Design review of a nanobody against an iron-binding CDGSH zinc finger protein

The starting design is a 114-residue nanobody that rests its CDR loops and part of its framework against strands and loops of the target, an iron-binding CDGSH zinc finger protein from Gammaproteobacteria.

Target sequence: MSQPNILTIRPDGPLQFEGDLTLQDADGNVLLQGNEAWLCRCGRSRDKPYCDGAHKHCGFTDPAVFEDTRGESLQSDSGHLTLIVKQNAMLLVKGPLTLVSRDGQSGSTRNRTALCRCGESKNKPFCDASHNACGFRG

Starting design: QVQLVESGGGLVQVGGSLRLSCVVSGSYSSIRYIGWYRQAPGKRREMVADINGKGNTEYAGSVKGRFTISRDNAKKTSYLQMNNVKPEDTGVYYCRLIAGGFYWGQGTQVTVSS

Here is the predicted structure of the unmutated complex.
């Protein structure tokens, strides 16, 4: 049960989580418990919060190049990762997480973070509250 | 701490073969991924090949069918077998480990000459 948690950020594509995961909605209902989740960050999936391939046809682009000025040393190499889907808002992530881009351009580590689901953040993959301005629903 | 040391780089003729090695040392937990990345002059680093703890592999389209990633857990070593090399394979090759954080090696130069 104690394996390192990874987020792989796919260029022009979804968030790929691997680890010891619980995904829940804002009310605390468990949506998924397991060791892998592919979550939408383009704002257009018809099966939110999950990726359904919509990013391929909705014009979503992001090279998955980022600099994490708020990166931090992991408090533990492994542990449980709780993913909370905030209604009409970000994905809140609690627990030790290694974040990498698929192509190796970027990486960081966090013990807690908030990730964009709406596709409009100017600081992708991280939330910058753009979901409020763009009227994101999901 | 965790250290990754690449070796095996050098000069190779177009169409030739080269084998890169990445030795992992230090204190680390279980490996989630180990992979190879490369950076050509004036270009951004790009993924070449990746292998996870279960042995599943993934390759960049530009090297699929020509390069093979493998690992030897007893020796804590990853290999990149480069066959039928092309001029566009020239660059510095880095290995990366993901095992509670991520770690890079120092790189090894591969130069493909005609």
């Amino acid at each position: 049960m104690s394996q390192p948690n990874i987020l792989t950020i796919r260029p022009d594509g979804p968030l790929q989580f691997e680890g010891d995961l619980t995904l829940q909605d804002a009310d605390g209902n468990v949506l998924l418990q397991g060791n892998e989740a592919w979550l939408c960050r383009c704002g257009r999936s018809r099966d939110k919060p999950y990726c359904d391939g919509a990013h391929k046809h909705c014009g979503f682009t992001d090279p998955a190049v980022f600099e994490d000025t708020r990166g931090e040393s992991l408090q533990s190499d492994s542990g449980h990762l709780t993913l909370i889907v905030k209604q009409n808002a970000m994905l809140l992530v609690k627990g030790p997480l290694t974040l990498v881009s698929r192509d190796g351009q970027s990486g960081s580590t966090r013990n807690r973070t908030a990730l964009c689901r709406c596709g409009e953040s100017k600081n992708k993959p991280f939330c910058d509250a753009s979901h409020n301005a763009c009227g994101f629903r999901g | 701490q965790v250290q990754l040391v690449e070796s095996g780089g050098g000069l190779v003729q177009v169409g030739g073969s080269l084998r890169l090695s990445c030795v992992v040392s230090g204190s680390y937990s279980s490996i989630r991924y180990i992979g190879w990345y490369r950076q050509a002059p004036g270009k951004r680093r790009e993924m070449v090949a990746d292998i996870n703890g279960k042995g599943n592999t993934e390759y960049a389209g530009s090297v699929k069918g020509r390069f093979t990633i493998s690992r030897d857990n007893a020796k804590k070593t990853s290999y990149l077998q480069m066959n039928n090399v092309k001029p566009e394979d020239t660059g510095v090759y880095y290995c990366r480990l993901i095992a509670g954080g991520f770690y890079w090696g120092q790189g090894t130069q591969v130069t493909v000459s005609s």

Every structure and outcome here is a computed prediction, not a laboratory measurement. Numbering is sequential along each chain, with no antibody scheme applied.

In CDR1, Arg32 lies along target Gln3, Pro4 and Ile6, and Tyr33 hydrogen-bonds to target Glu18. In CDR2, Asp50 and Glu58 form salt bridges to target Arg102, with Glu58 also reaching target Arg10. In CDR3, Arg96, Ile98 and Phe102 gather around target Val100, while the framework meets the target loop from Asp103 to Gln105. Each variant is made from, and compared with, the best design so far, called the baseline.

As a result of Ile98Val, predicted affinity is gained, and this variant becomes the baseline. Valine, one carbon smaller, still touches target Ile6 and Val100. Binder Tyr33 loses contact with target Ile6, but new hydrogen bonds join binder Arg96 to the backbone of target Ser101, and the backbone of binder Ala99 to target Thr98. The smaller side chain may let CDR3 settle closer.

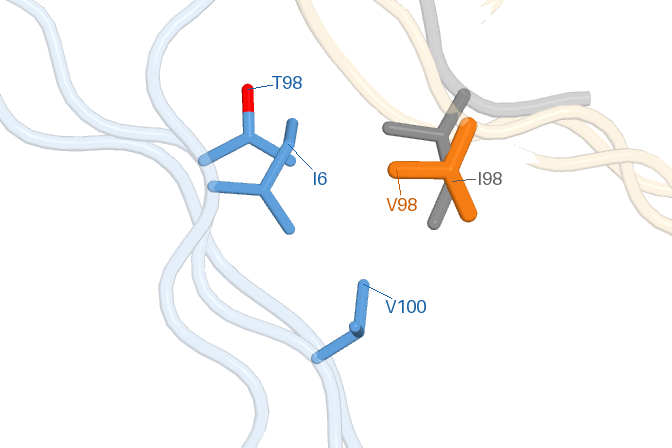
Ile98Val, with the old side chain in gray, the new one in orange, and target Ile6, Thr98 and Val100 in blue. These views use one predicted model apiece and draw its polar contacts as dashes; the text goes by what most predictions agree on, which may be fewer bonds.

Per the model, Tyr33Val + Val98Ala probably lowers affinity sharply. No reliable pose emerges. Valine cannot make tyrosine's hydrogen bond to target Glu18, and alanine offers less surface to target Ile6 and Val100, so either replacement could be responsible.

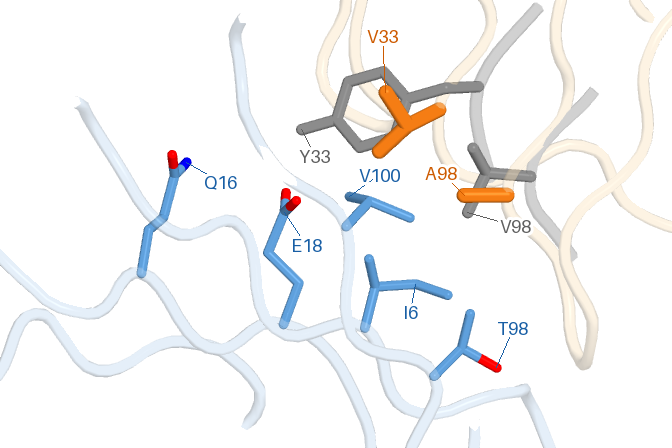
Tyr33Val + Val98Ala near target Ile6, Glu18 and Val100.

Should Glu58Phe be made, recognition of the target is expected to deteriorate greatly. The binder can no longer be placed with confidence. An uncharged ring cannot keep the salt bridges to target Arg10 and Arg102, which suggests that this charge pairing anchors CDR2.

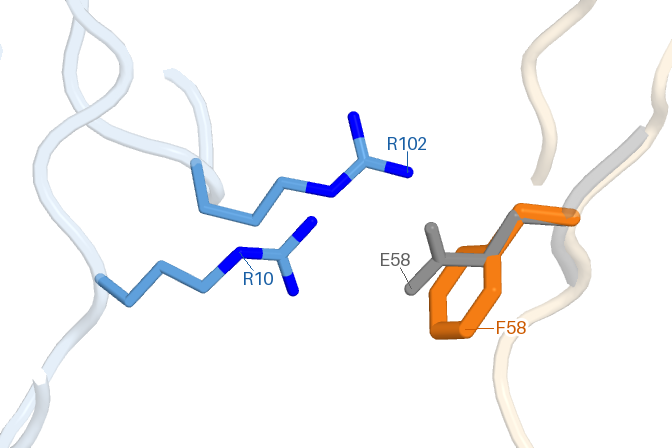
Glu58Phe laid onto the baseline pose, beside target Arg10 and Arg102.

Consider Phe102Leu. Relative to the baseline, predicted affinity is lowered. The ring spans target Thr98, Val100, Gly107 and Ser108, whereas leucine reaches only Gly107. Binder Arg45 and Trp104 also lose their hold on target Gly104, and binder Arg96 its bond to target Ser101, so the ring may help seat the surrounding interface.

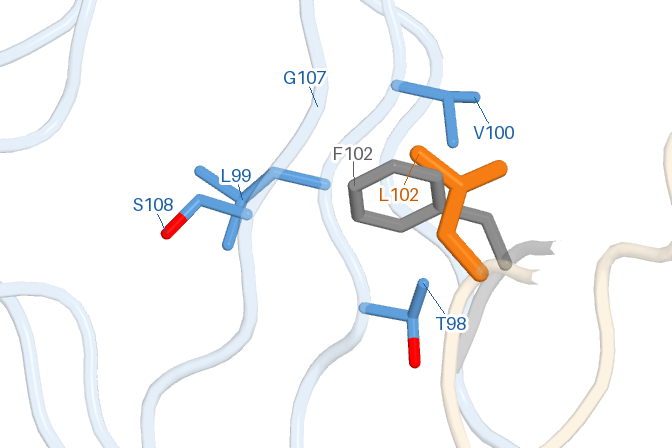
Phe102Leu beside target Thr98, Val100, Gly107 and Ser108.

With Gly100Ala, modelled affinity rises, and the replacement joins the baseline. Glycine in this CDR3 position only grazes the target, while alanine rests against target Pro4 and Asp77. The added methyl probably fills a small gap, outweighing the loss of a hydrogen bond from binder Arg45 to the backbone of target Gly104.

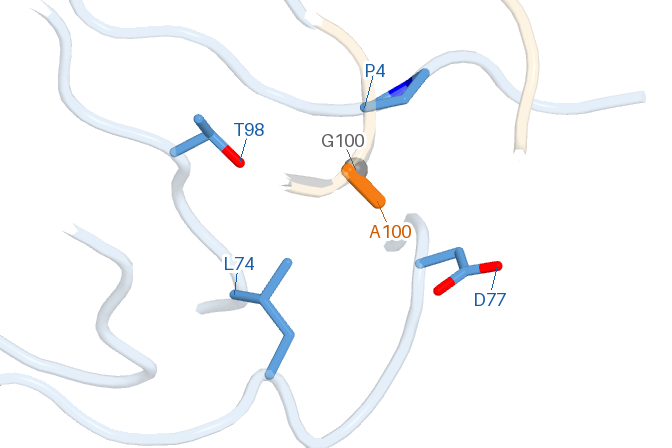
Gly100Ala among target Pro4, Leu74, Asp77 and Thr98.

The model indicates that Tyr33Val + Val98Asn probably weakens binding severely. It finds no dependable pose. The group that bonds to target Glu18 is again removed, and a polar amide now replaces the side chain facing hydrophobic target Ile6 and Val100. The two effects cannot be separated.

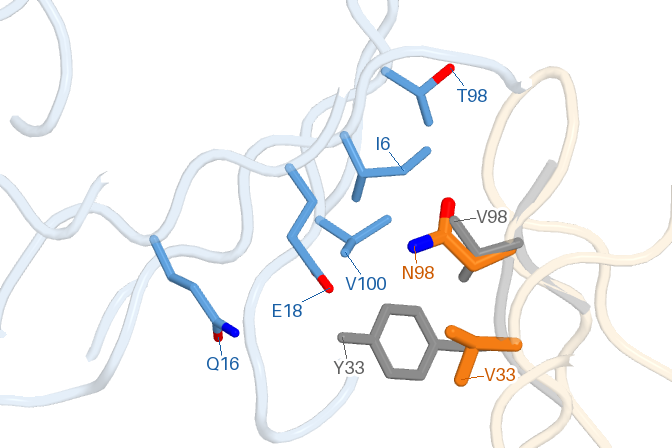
Tyr33Val + Val98Asn laid onto the baseline pose, near target Ile6, Glu18 and Val100.

If Asn56Arg is made, recognition is predicted to continue essentially unaltered, and the baseline stands. Neither side chain at this CDR2 position keeps a lasting contact with the target. Binder Tyr37 gains a hydrogen bond to the backbone of target Arg102, without evident benefit.

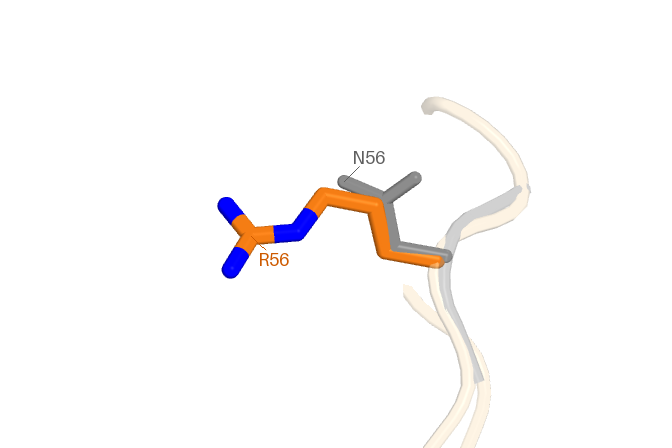
Asn56Arg, with no target residue near enough to be drawn.

Take Ser29Gln + Ala100Asn. Computed affinity falls far below that of the baseline. In CDR1, Ser29 leans on target Asp77, but glutamine merely brushes target Met1. Asn100 keeps alanine's partners, adds target Leu74 and hydrogen-bonds to the backbone of target Asp77. Added contacts thus guarantee nothing: losing the serine contact or confining a polar amide may cost more than they return.

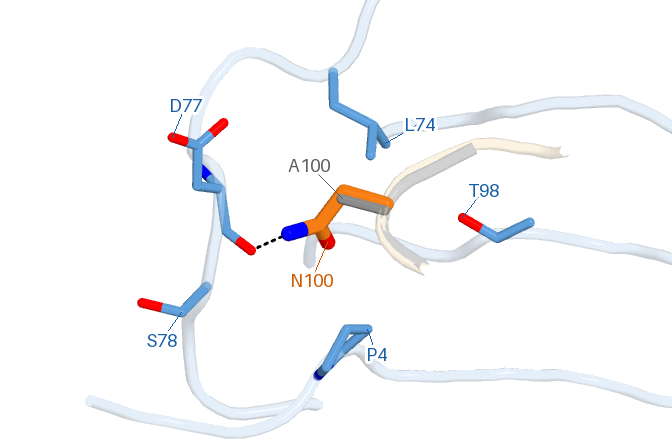
Ala100Asn beside target Pro4, Leu74 and Asp77.

As a result of Tyr59Arg, predicted affinity is neither appreciably gained nor lost, and the replacement is not kept. This CDR2 position does not consistently touch the target with either residue. Neighbouring Glu58 fits less closely against target Arg102 but retains its salt bridges.

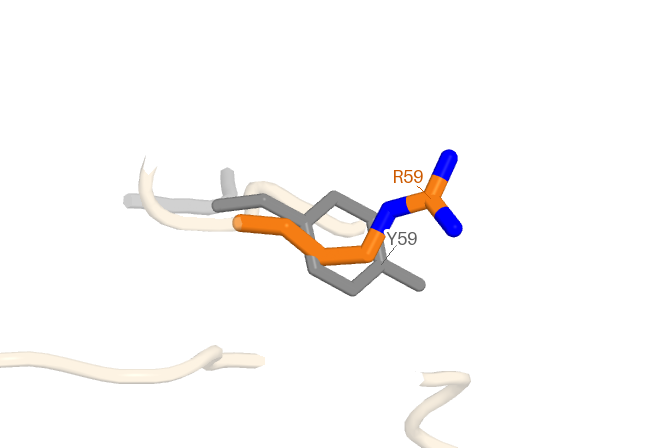
Tyr59Arg, with no target residue within drawing range.

Per the model, Phe102Ala probably cuts affinity drastically. The pose becomes uncertain. A methyl group cannot cover target Val100, Gly107 and Ser108 as the ring does, and the heavier loss than with leucine fits a need for bulk here.

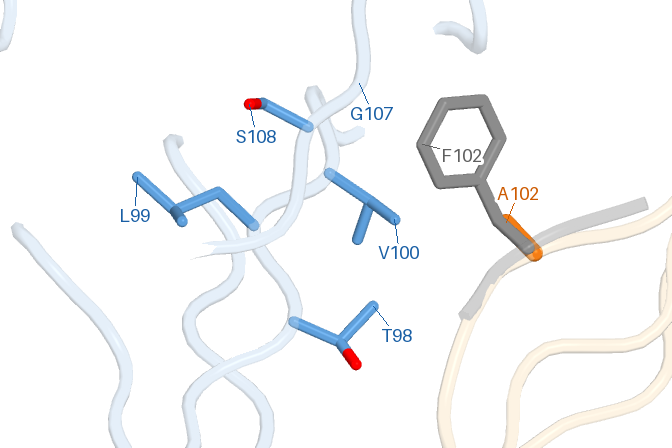
Phe102Ala facing target Val100, Gly107 and Ser108.

Should Gly101Asn + Phe102Asn be made, recognition is expected to suffer badly. No convincing placement is found. In the baseline, the backbone of binder Gly101 hydrogen-bonds to target Thr98. A side chain there might disturb the loop, though removing the adjacent ring could be damaging enough.

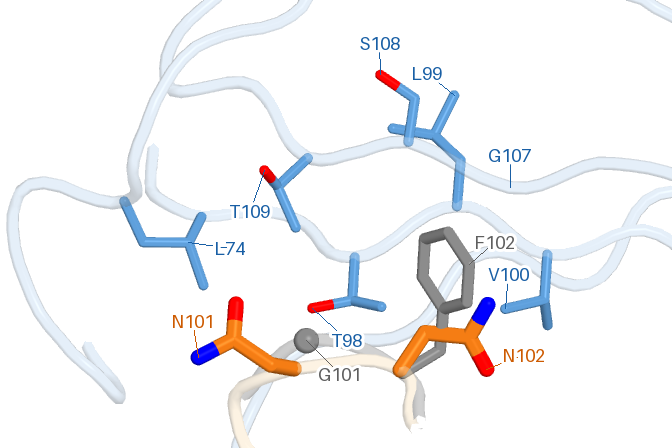
Gly101Asn + Phe102Asn laid onto the baseline pose, near target Thr98, Val100, Gly107 and Ser108.

Consider Phe102Asn alone. Predicted affinity is again greatly lowered, so a large loss needs no change at binder Gly101. Asparagine keeps target Val100 but lets go of Gly107 and Ser108. Farther away, binder Glu58 loses its salt bridge to target Arg10 and its close fit against Arg102. The bond from binder Tyr37 to target Arg102 appears but does not compensate.

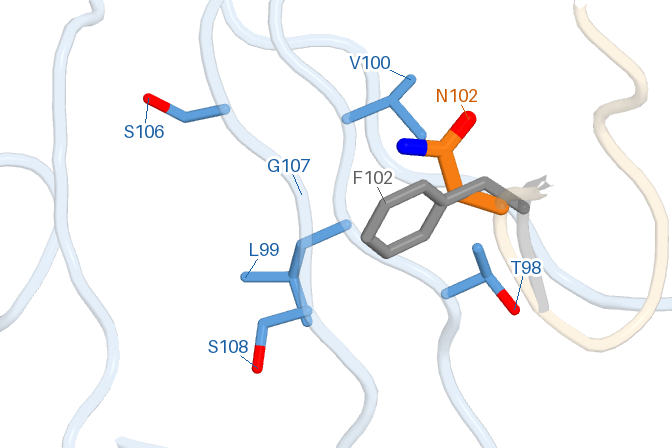
Phe102Asn beside target Val100, Gly107 and Ser108.

With Ala100Ile, much of the modelled affinity is lost. Isoleucine touches target Pro4 and Asp77 just as alanine does, but binder Ser29 parts from target Asp77. The branched side chain may wedge the surfaces apart. That serine contact also disappears in Ser29Gln + Ala100Asn, and both results fit a site with little spare room.

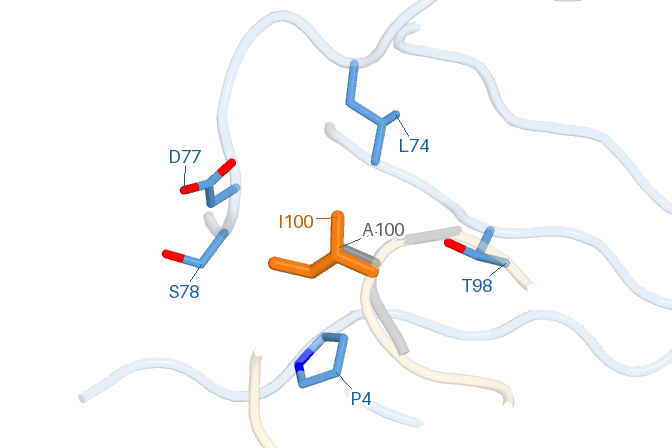
Ala100Ile among target Pro4, Leu74 and Asp77.

According to the model, Phe102Glu probably lowers affinity. Like asparagine, glutamate holds only target Val100, and binder Tyr37 gains its bond to target Arg102. Reduced coverage of the target strands is again the likely cause, though the local contacts do not explain why glutamate costs less than asparagine.

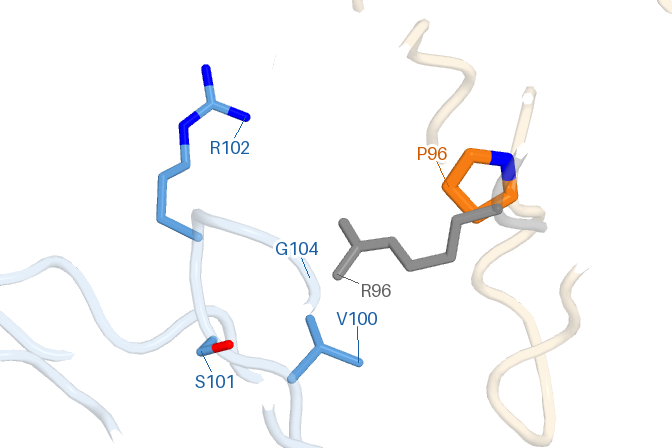
Phe102Glu near target Val100, Gly107 and Ser108.

If Ser30Ile + Tyr33His is made, recognition is predicted to improve, and both replacements enter the baseline. Serine only skims the target's N-terminus, whereas the larger, hydrophobic isoleucine lies against target Met1 and Gln3. Histidine preserves tyrosine's contact and hydrogen bond with target Glu18. At target Arg102, binder Tyr37 gains its backbone bond and binder Glu58 fits less closely. The new N-terminal contact is a plausible source of the gain, but neither replacement is tested alone.

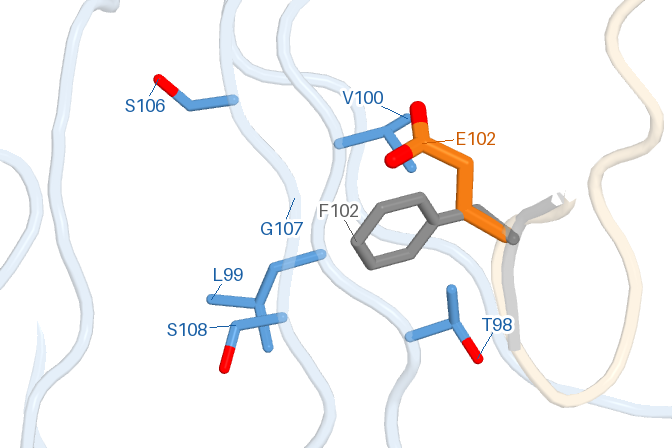
Phe102Glu near target Val100, Gly107 and Ser108.



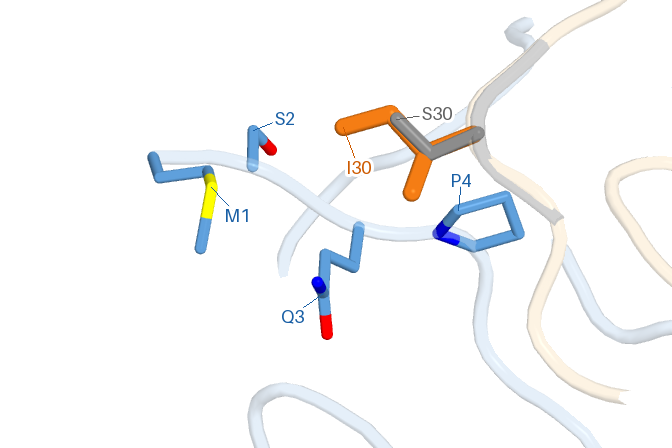
Ser30Ile beside target Met1, Ser2, Gln3 and Pro4.

Take Ile30Leu + Arg32Gln. Computed affinity is about level with the baseline, which stays in place. Leucine keeps target Gln3 but loses Met1. Glutamine gives up target Gln3 and Glu18, yet still touches Pro4 and Ile6 and bonds to the Pro4 backbone. Binder Arg44 also leaves target Gln105. The lost contacts appear dispensable, unless the two replacements offset each other.

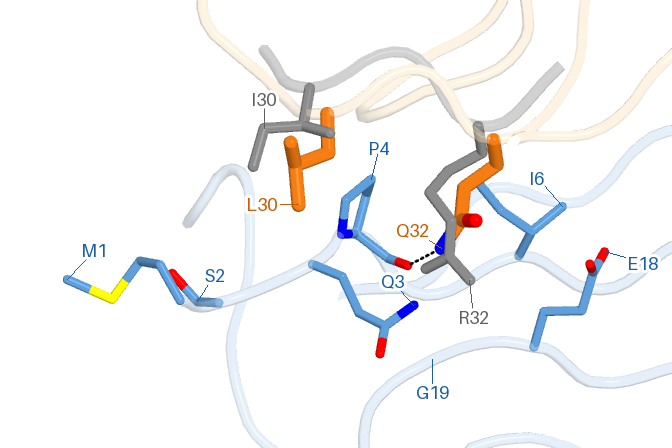
Ile30Leu + Arg32Gln near target Met1, Gln3, Pro4, Ile6 and Glu18.

The best design overall carries Ser30Ile + Tyr33His + Ile98Val + Gly100Ala. It is predicted to bind far better than the starting design, with a confidently modelled interface.

Final design: QVQLVESGGGLVQVGGSLRLSCVVSGSYSIIRHIGWYRQAPGKRREMVADINGKGNTEYAGSVKGRFTISRDNAKKTSYLQMNNVKPEDTGVYYCRLVAAGFYWGQGTQVTVSS

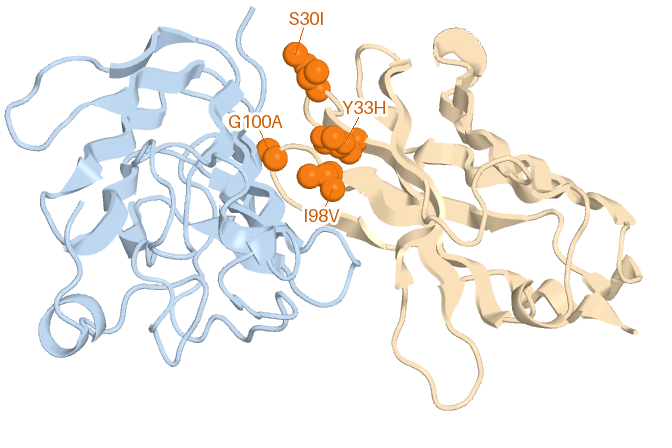
The whole final complex, with the target in pale blue, the binder in pale orange and the side chains that differ from the start as orange spheres.

The predictions favor a closely fitted CDR3 around target Val100. Binder position 102 does best with phenylalanine, ahead of leucine, glutamate, asparagine and alanine. Valine suits position 98 better than isoleucine, and alanine suits position 100 better than glycine or isoleucine. Binder Arg96, which touches target Val100 and bonds to the backbone of target Ser101, is worth keeping: Arg96Pro, tried between Ala100Ile and Phe102Glu, is predicted to bind far worse and has no reliable pose, perhaps because proline removes that bond and constrains the backbone.

Outside CDR3, they favor an acid at binder position 58 facing target Arg10 and Arg102, and a hydrogen-bonding ring at 33 facing target Glu18. More tentatively, they favor serine at 29 and a hydrophobic side chain at 30. Arginine at 56 or 59 brings no predicted gain. The changes to avoid are removing the ring at 102 or the charge at 58, crowding position 100, placing proline at 96, and pairing valine at 33 with a tiny or polar residue at 98.